# Minibinder variants against a Rhizobiaceae nodulation protein

The target is a nodulation protein from Rhizobiaceae.

Target sequence: MDEDATAAISRFPDRSRAIRDLMAHNDGFRDMCSDLAVAEAELQKWRTSADPRRDRRIDEYLVLVEELAVEIANTLDAAAVVPFPKR

Starting binder sequence: MSEEERLRKIEDAIDELGSIKAGMELKLNRIGREAKRKGLSDEEVEEAVEKVVSKALALMKEAIEAAQ

Predicted structure:
Amino acid sequence: MDEDATAAISRFPDRSRAIRDLMAHNDGFRDMCSDLAVAEAELQKWRTSADPRRDRRIDEYLVLVEELAVEIANTLDAAAVVPFPKR
Amino acid sequence: MSEEERLRKIEDAIDELGSIKAGMELKLNRIGREAKRKGLSDEEVEEAVEKVVSKALALMKEAIEAAQ
């Protein structure tokens, strides 16, 4: 499985086919999914950290993850409205 | 402060700096995508980039000061 797709599919499991299809054809969407994977990895790192500043980092990465998830959802919704020709 | 404690503080600062940089890069990537999608002007992009970079630099300065 493409590791870049894993984070997005985990968040939108009932849209996995749409995610894979869009990643194959849309470099910007592929970048969004890659960025989400990076953001979630950073969030996981800080959640397991003993660093006293971890709560601030967790809060910042939660915002980033949510913003990326919204961006991904909006892109998926836009693709569903416009017919997607297969050639 | 023991040398072990001093090294740990330095390592923690390096980790936080790396995380601040990664967060900045994600925000800059999003600005780039939004600029293409919405047709943002050069001035709008420059302002958004400056805000993201300035905040990241301020956070990095705080992380360095905390390690001293």

Every structure and binding outcome described here is a computational prediction rather than a measurement.

## 1. Arg37→Glu

The first candidate carries Arg37→Glu in the binder's first helix, and the mutation is predicted to be neutral. Neither side chain makes a lasting contact with the target, which probably explains why even a charge reversal is tolerated. The starting design remains the reference, the best binder so far.

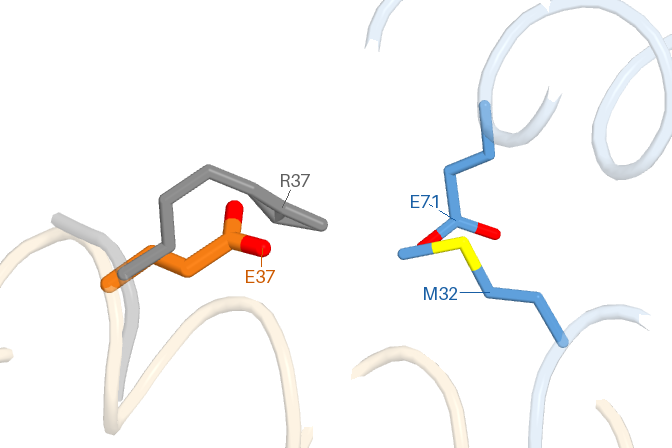
Binder mutation Arg37→Glu, with the old side chain in gray, the new one in orange, and target residues Met32 and Glu71 in blue. Only one of the repeated predictions is pictured each time, with dashes for its possible hydrogen bonds; the text goes by what most predictions agree on, which may be fewer bonds.

## 2. Gly23→Arg/Leu26→Ala

With Gly23→Arg/Leu26→Ala, predicted affinity falls steeply. In the reference, Gly23 makes a backbone hydrogen bond to target Tyr61, and Leu26 rests against target Asp35, Val38 and Ala39. The candidate cannot be placed reliably on the target. Arginine may crowd a close approach, or alanine may leave a gap, but the two effects cannot be separated.

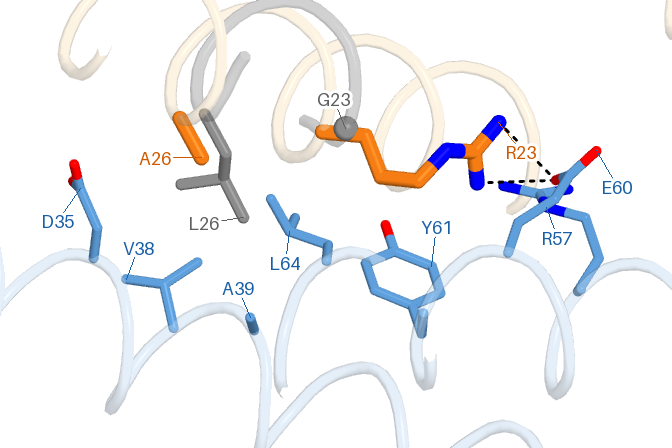
Binder mutations Gly23→Arg/Leu26→Ala, with target residues including Asp35, Val38, Ala39 and Tyr61.

## 3. Arg33→Ile

Arg33→Ile is predicted to be strongly deleterious. The binder's arginine lies along target Met32 and forms salt bridges with target Asp35 and Glu71, using both its aliphatic stem and its charged tip. Short, branched isoleucine offers the acids nothing, a plausible reason why no convincing binding mode emerges.

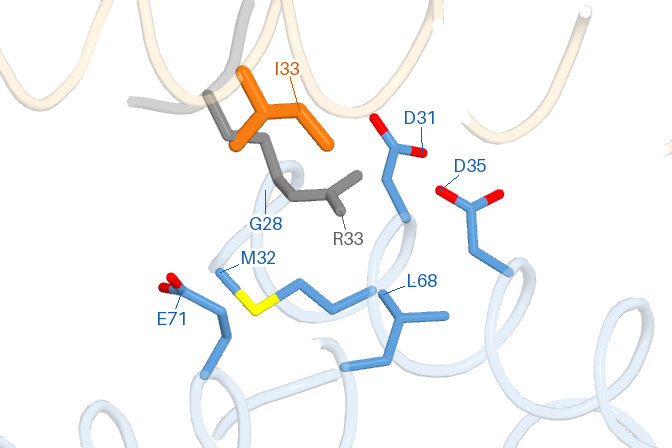
Binder mutation Arg33→Ile, shown with target Met32, Asp35, Glu71 and their neighbors.

## 4. Leu26→His/Arg37→Leu

Computed binding goes down sharply for Leu26→His/Arg37→Leu, and the binder's placement becomes uncertain. Since binder position 37 has no stable contact in the reference and tolerates glutamate, suspicion falls on His26. A polar ring may fit poorly where leucine covers target Val38 and Ala39, although this pair does not isolate it.

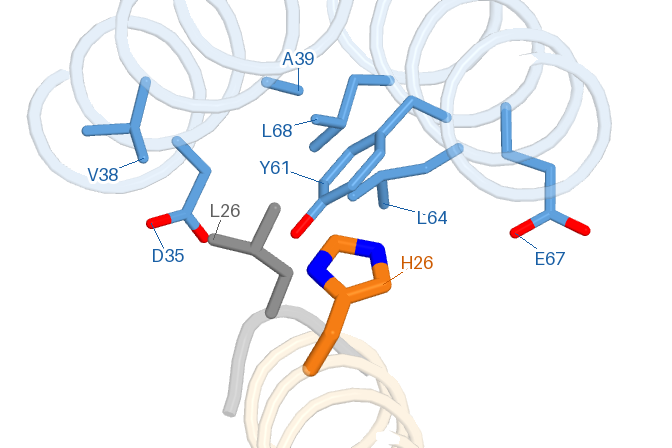
Binder mutation Leu26→His, with target residues including Asp35, Val38, Ala39 and Leu64.

## 5. Arg33→Met

Arg33→Met brings a large fall in predicted affinity, leaving no well-defined complex. Methionine is long and flexible and could in principle mimic the arginine stem against target Met32. Taken with the isoleucine result, this suggests that hydrophobic contact is insufficient without a positive charge for target Asp35 and Glu71.

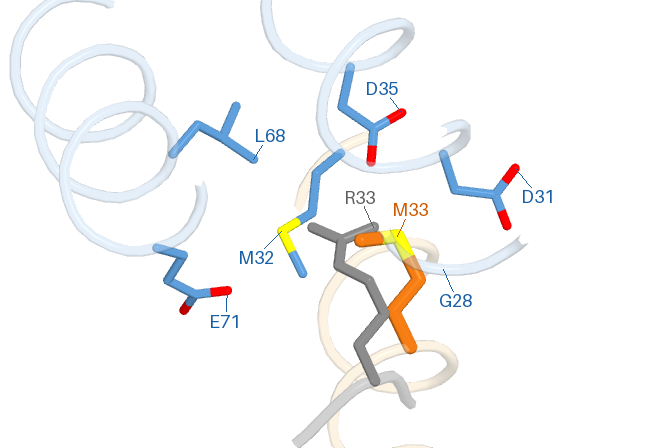
Binder mutation Arg33→Met, with target residues including Met32, Asp35, Leu68 and Glu71.

## 6. Glu16→Asp/Leu26→Phe

The pair Glu16→Asp/Leu26→Phe is predicted to be highly deleterious. Binder Asp16 keeps the salt bridges to target Arg53 and Arg57, while Phe26 retains leucine's partners and also reaches target Tyr61. Binder Ile20 and Arg30 gain packing against target Arg57 and Glu71, respectively, but binder Asn29 loses its hydrogen bond to target Asp35. The larger ring may shift the helix, though the contacts hardly account for so large a drop.

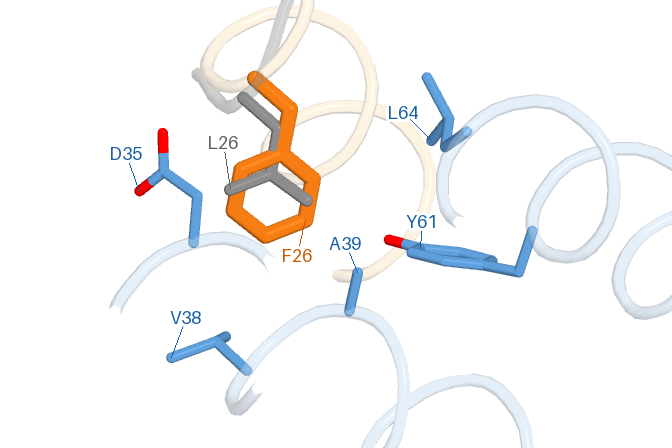
Binder mutation Leu26→Phe, with target Asp35, Val38, Ala39, Tyr61 and Leu64.

## 7. Arg30→Glu/Ala63→Glu

Predicted affinity falls with Arg30→Glu/Ala63→Glu. Binder Arg30 pairs with target Glu67 and Glu71, and glutamate puts a like charge beside both. On the binder's second helix, Glu63 gains salt bridges to target Arg53 and Arg57, while binder Glu16 now sits near the negative charge of target Asp51. The new bridges apparently do not make up for the repulsion.

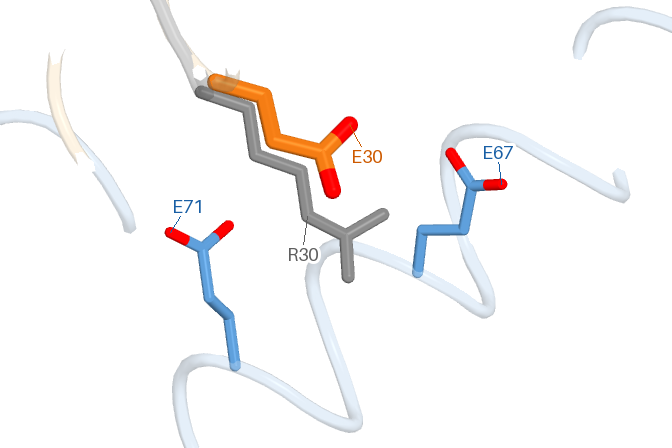
Binder mutation Arg30→Glu, with target Glu67 and Glu71.

## 8. Arg37→Asn

Arg37→Asn leaves computed binding essentially unchanged. Like arginine and glutamate, asparagine finds no steady partner on the target, so this binder position appears to lie outside the working interface. The starting design is still the reference.

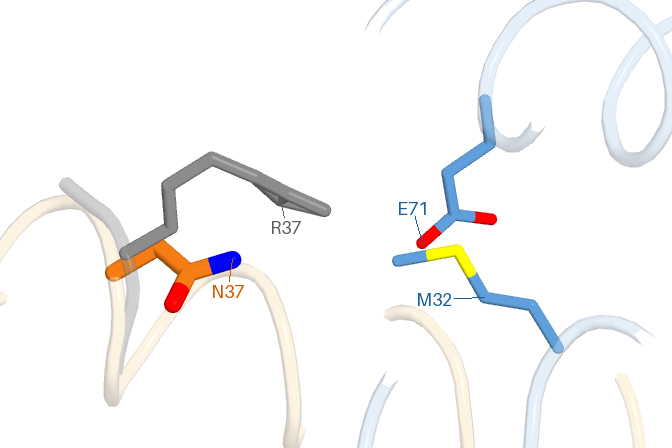
Binder mutation Arg37→Asn, with target Met32 and Glu71.

## 9. Lys27→Arg/Arg33→Asp

For Lys27→Arg/Arg33→Asp, computed binding goes down a long way. Binder Arg27 preserves the contact with target Leu64, which binder Leu26 now also touches, and adds a salt bridge to target Glu60. Binder Asp33, however, gives up arginine's contacts and brings a negative charge near target Glu71, while binder Glu16 again approaches target Asp51. Given the single mutations at position 33, that charge reversal is the likelier cause.

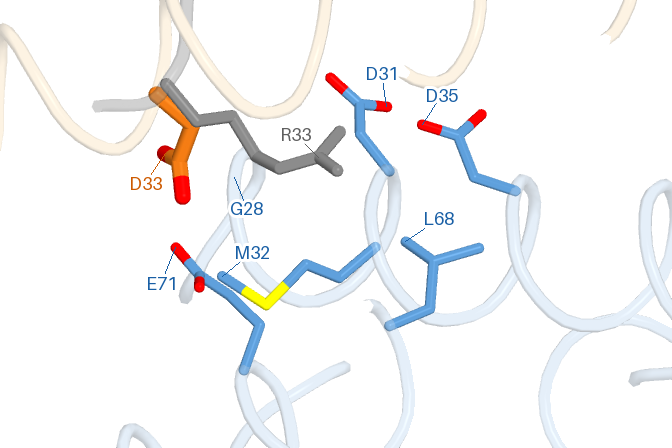
Binder mutation Arg33→Asp, with target residues including Asp31, Met32, Asp35 and Glu71.

## 10. Ser19→Ile/Leu26→Val

Ser19→Ile/Leu26→Val is predicted to be deleterious. Binder Ser19 hydrogen-bonds to target Glu42 and Trp46; isoleucine trades those bonds for packing against both residues and target Lys45, keeping the backbone bond to target Tyr61. Binder Val26 loses target Ala39 and touches Leu64 instead. Either change could be costly, despite a new salt bridge between binder Lys55 and target Glu60.

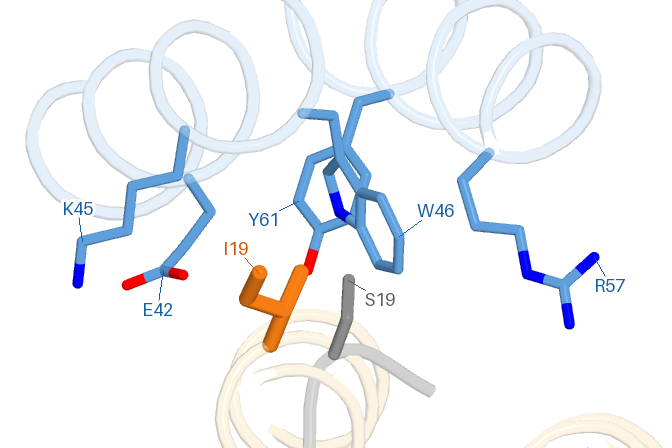
Binder mutation Ser19→Ile, with target Glu42, Lys45, Trp46, Arg57 and Tyr61.

## 11. Glu16→Asp/Leu59→Asp

With Glu16→Asp/Leu59→Asp, predicted affinity rises, and this candidate becomes the reference. Binder Asp16 holds the salt bridges to target Arg53 and Arg57 and adds contact with target Trp46. Binder Ile20 settles against target Arg57, and binder Lys55 pairs with target Glu60.

Binder Leu59 only grazes the target, and its replacement sits near target Glu60, a seemingly unfavorable match of charges. The shorter acid at position 16 may let the helix seat better, but it also appears in candidate 6, and neither mutation is tested alone.

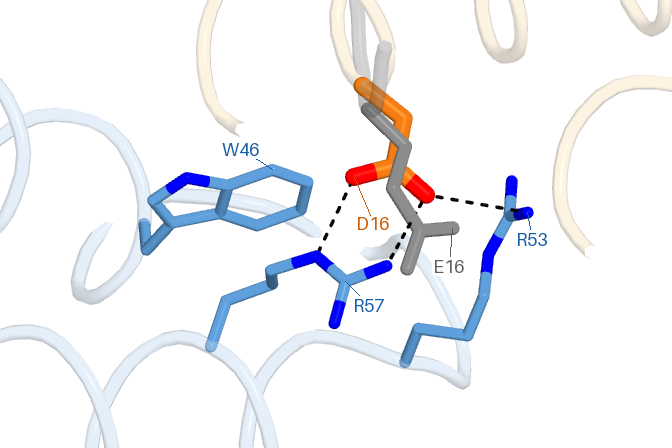
Binder mutation Glu16→Asp, with target Trp46, Arg53 and Arg57.

## 12. Asp16→Tyr/Ser19→Val

Asp16→Tyr/Ser19→Val sends computed binding sharply down, and the model offers no dependable placement. The binder loses both the acid that engages target Arg53 and Arg57 and the hydroxyl that bonds to target Glu42 and Trp46. Removing two polar anchors while adding bulk is a reasonable explanation, with each mutation's share unknown.

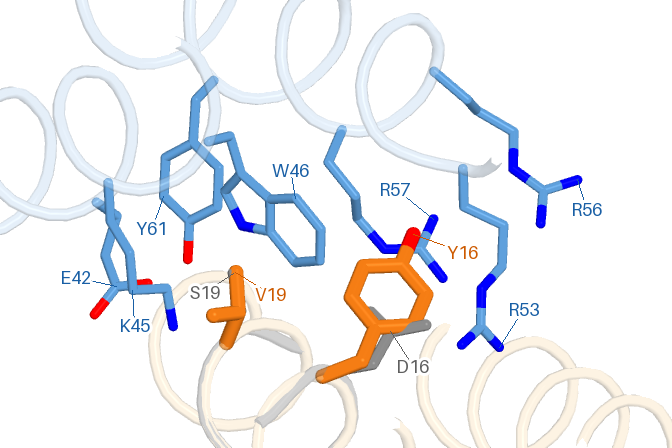
Binder mutations Asp16→Tyr/Ser19→Val, with the variant laid onto the earlier design's pose and target residues including Glu42, Trp46, Arg53 and Arg57.

## 13. Ala22→Leu

Ala22→Leu is predicted to be beneficial and is carried into the new reference. The binder's alanine touches only target Glu42, whereas leucine also reaches target Val38. It probably extends the nonpolar cover that binder Leu26 provides one turn away. The gain comes even though binder Asp16 and Lys27 lose contact with target Trp46 and Leu64, respectively.

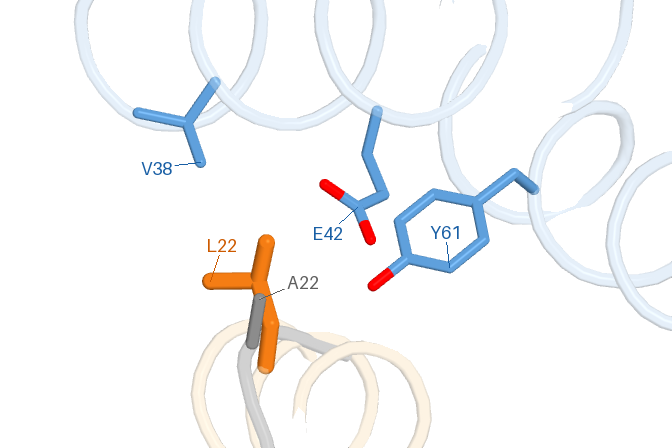
Binder mutation Ala22→Leu, with target Val38, Glu42 and Tyr61.

## 14. Ile20→Asp/Arg30→Thr

Predicted affinity falls heavily for Ile20→Asp/Arg30→Thr. Binder Asp20 keeps isoleucine's contact with target Arg57 and hydrogen-bonds to target Tyr61, but lies near the target's acidic Glu42 and Glu60. Binder Thr30 merely brushes the surface, forfeiting the bridges to target Glu67 and Glu71. The links from binder Asp16 to target Arg57 and from binder Ser19 to target Glu42 also break. Both mutations plausibly spoil the charge match.

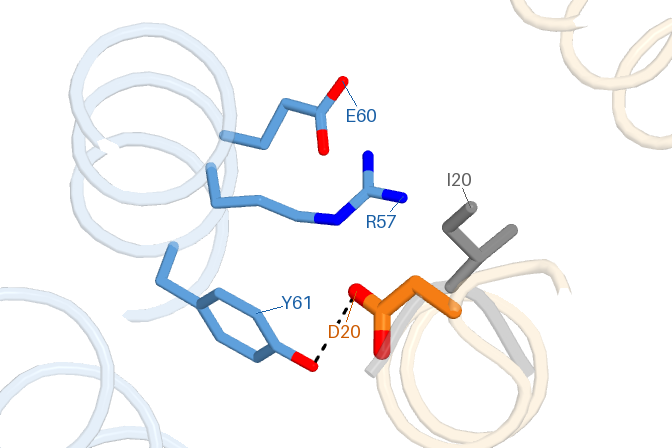
Binder mutation Ile20→Asp, with target Arg57, Glu60 and Tyr61.

## 15. Asp12→Ser/Ala66→Met

Asp12→Ser/Ala66→Met is predicted to be neutral, so the reference stays. Binder Ser12 replaces a like-charge encounter with target Asp51 by a hydrogen bond, and Met66 leans on target Arg53, which alanine scarcely reaches. Both look helpful, and the contacts do not explain why no gain follows.

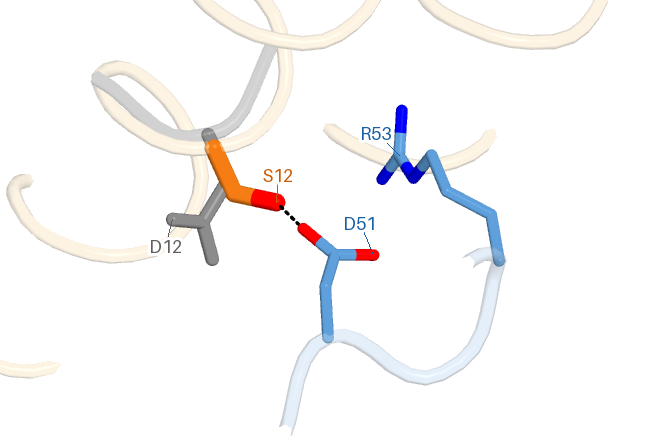
Binder mutation Asp12→Ser, with target Asp51 and Arg53.

## 16. Ile20→Tyr

With Ile20→Tyr, computed binding goes down drastically. The binder's isoleucine lies against target Arg57, but tyrosine holds no consistent contact. Binder Lys55 and Glu62 also lose their bridges to target Glu60 and Arg56, and binder Leu26 parts from target Leu64. Losses on both helices suggest that the ring does not fit and the binder shifts.

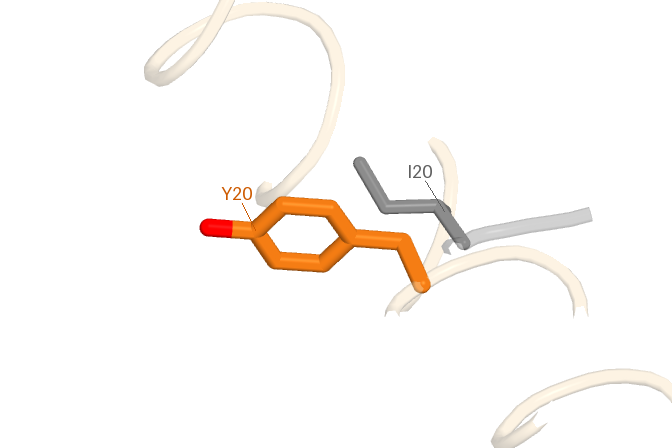
Binder mutation Ile20→Tyr, with the old binder laid onto the new pose and no target residue close enough to draw.

## 17. Asp12→Phe

Computed binding goes up with Asp12→Phe, which joins the reference. Where aspartate faces the like charge of target Asp51, the ring lies across the target loop of Ala50, Asp51 and Pro52. Binder Lys27 gains contacts with target Glu60 and Leu64, and binder Ala66 with target Arg53. Serine also removes the charge, yet candidate 15 is neutral, so covering the loop probably matters, although that candidate carries a second mutation.

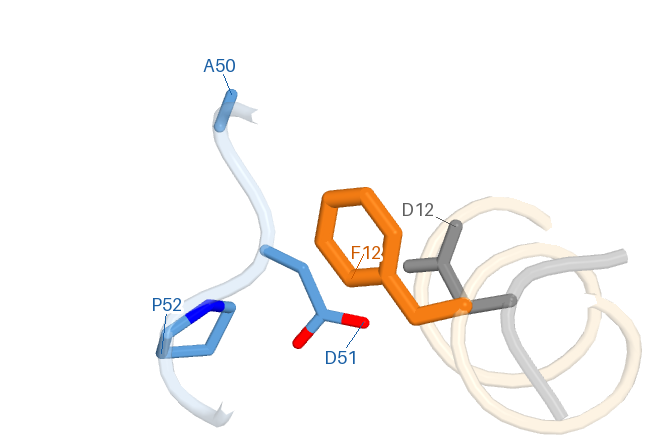
Binder mutation Asp12→Phe, with target Ala50, Asp51 and Pro52.

## 18. Ser19→Tyr

Ser19→Tyr is predicted to be severely deleterious. Tyrosine touches target Glu42 and Trp46 and retains the backbone bond to target Tyr61, but loses serine's side-chain hydrogen bonds. Binder Leu26 leaves target Val38, and binder Lys27 leaves target Glu60 and Leu64. As with isoleucine and valine, the result fits a site that prefers a small hydroxyl-bearing residue.

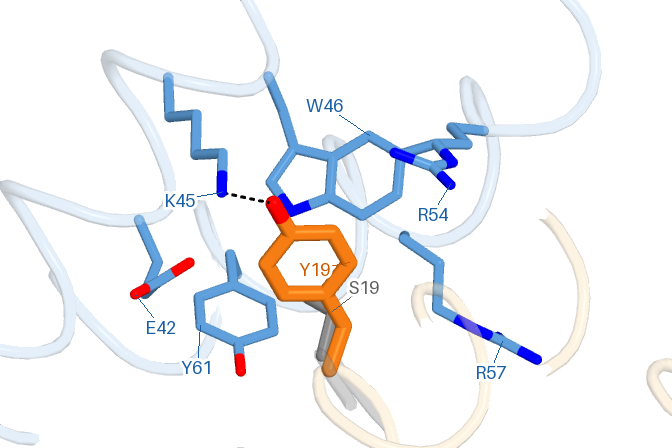
Binder mutation Ser19→Tyr, with target residues including Glu42, Lys45, Trp46 and Tyr61.

## What the predictions favor

The best design is candidate 17, which differs from the start by Asp12→Phe/Glu16→Asp/Ala22→Leu/Leu59→Asp. Its predicted binding is far better than the starting design's, and its interface is modelled with confidence.

Final binder sequence: MSEEERLRKIEFAIDDLGSIKLGMELKLNRIGREAKRKGLSDEEVEEAVEKVVSKALADMKEAIEAAQ

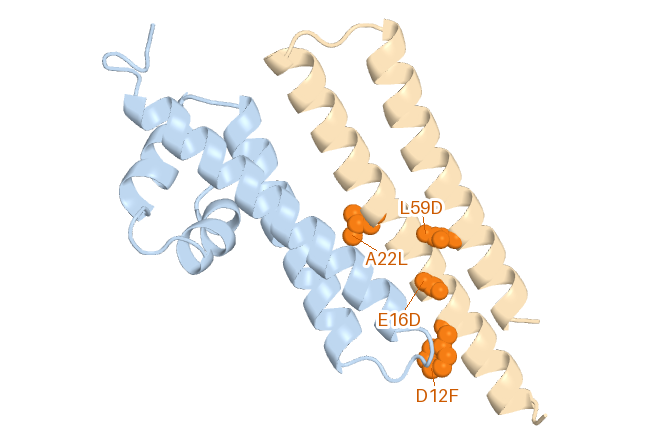
The whole final complex, with the target in pale blue, the binder in pale orange and side chains that differ from the start as orange spheres.

The binder's first helix carries most of the interface, and the predictions favor matching its charges to two opposite regions of the target. Binder Arg30 and Arg33 serve the acidic patch of Asp35, Glu67 and Glu71, while an acid at binder position 16 meets target Arg53 and Arg57. Binder Lys27 and, from the second helix, Lys55 and Glu62 add supporting salt bridges. Asp16 and Asp59 are favored only as a pair.

Nonpolar cover is favored from phenylalanine at binder position 12, over the target loop, and from leucines at 22 and 26, around target Val38. Every candidate replacing Leu26 fares worse, though always with another mutation present. Mid-helix, the models favor Ser19 for its hydrogen bonds, Ile20 for its moderate size and, less certainly, Gly23 beside target Tyr61. Binder position 37 appears permissive.

The changes to avoid, on these predictions, are removing the positive charge at binder position 30 or 33, placing a large ring at 19 or 20, and probably introducing an acid at 20. Extra contacts look most useful when they leave the main polar anchors intact.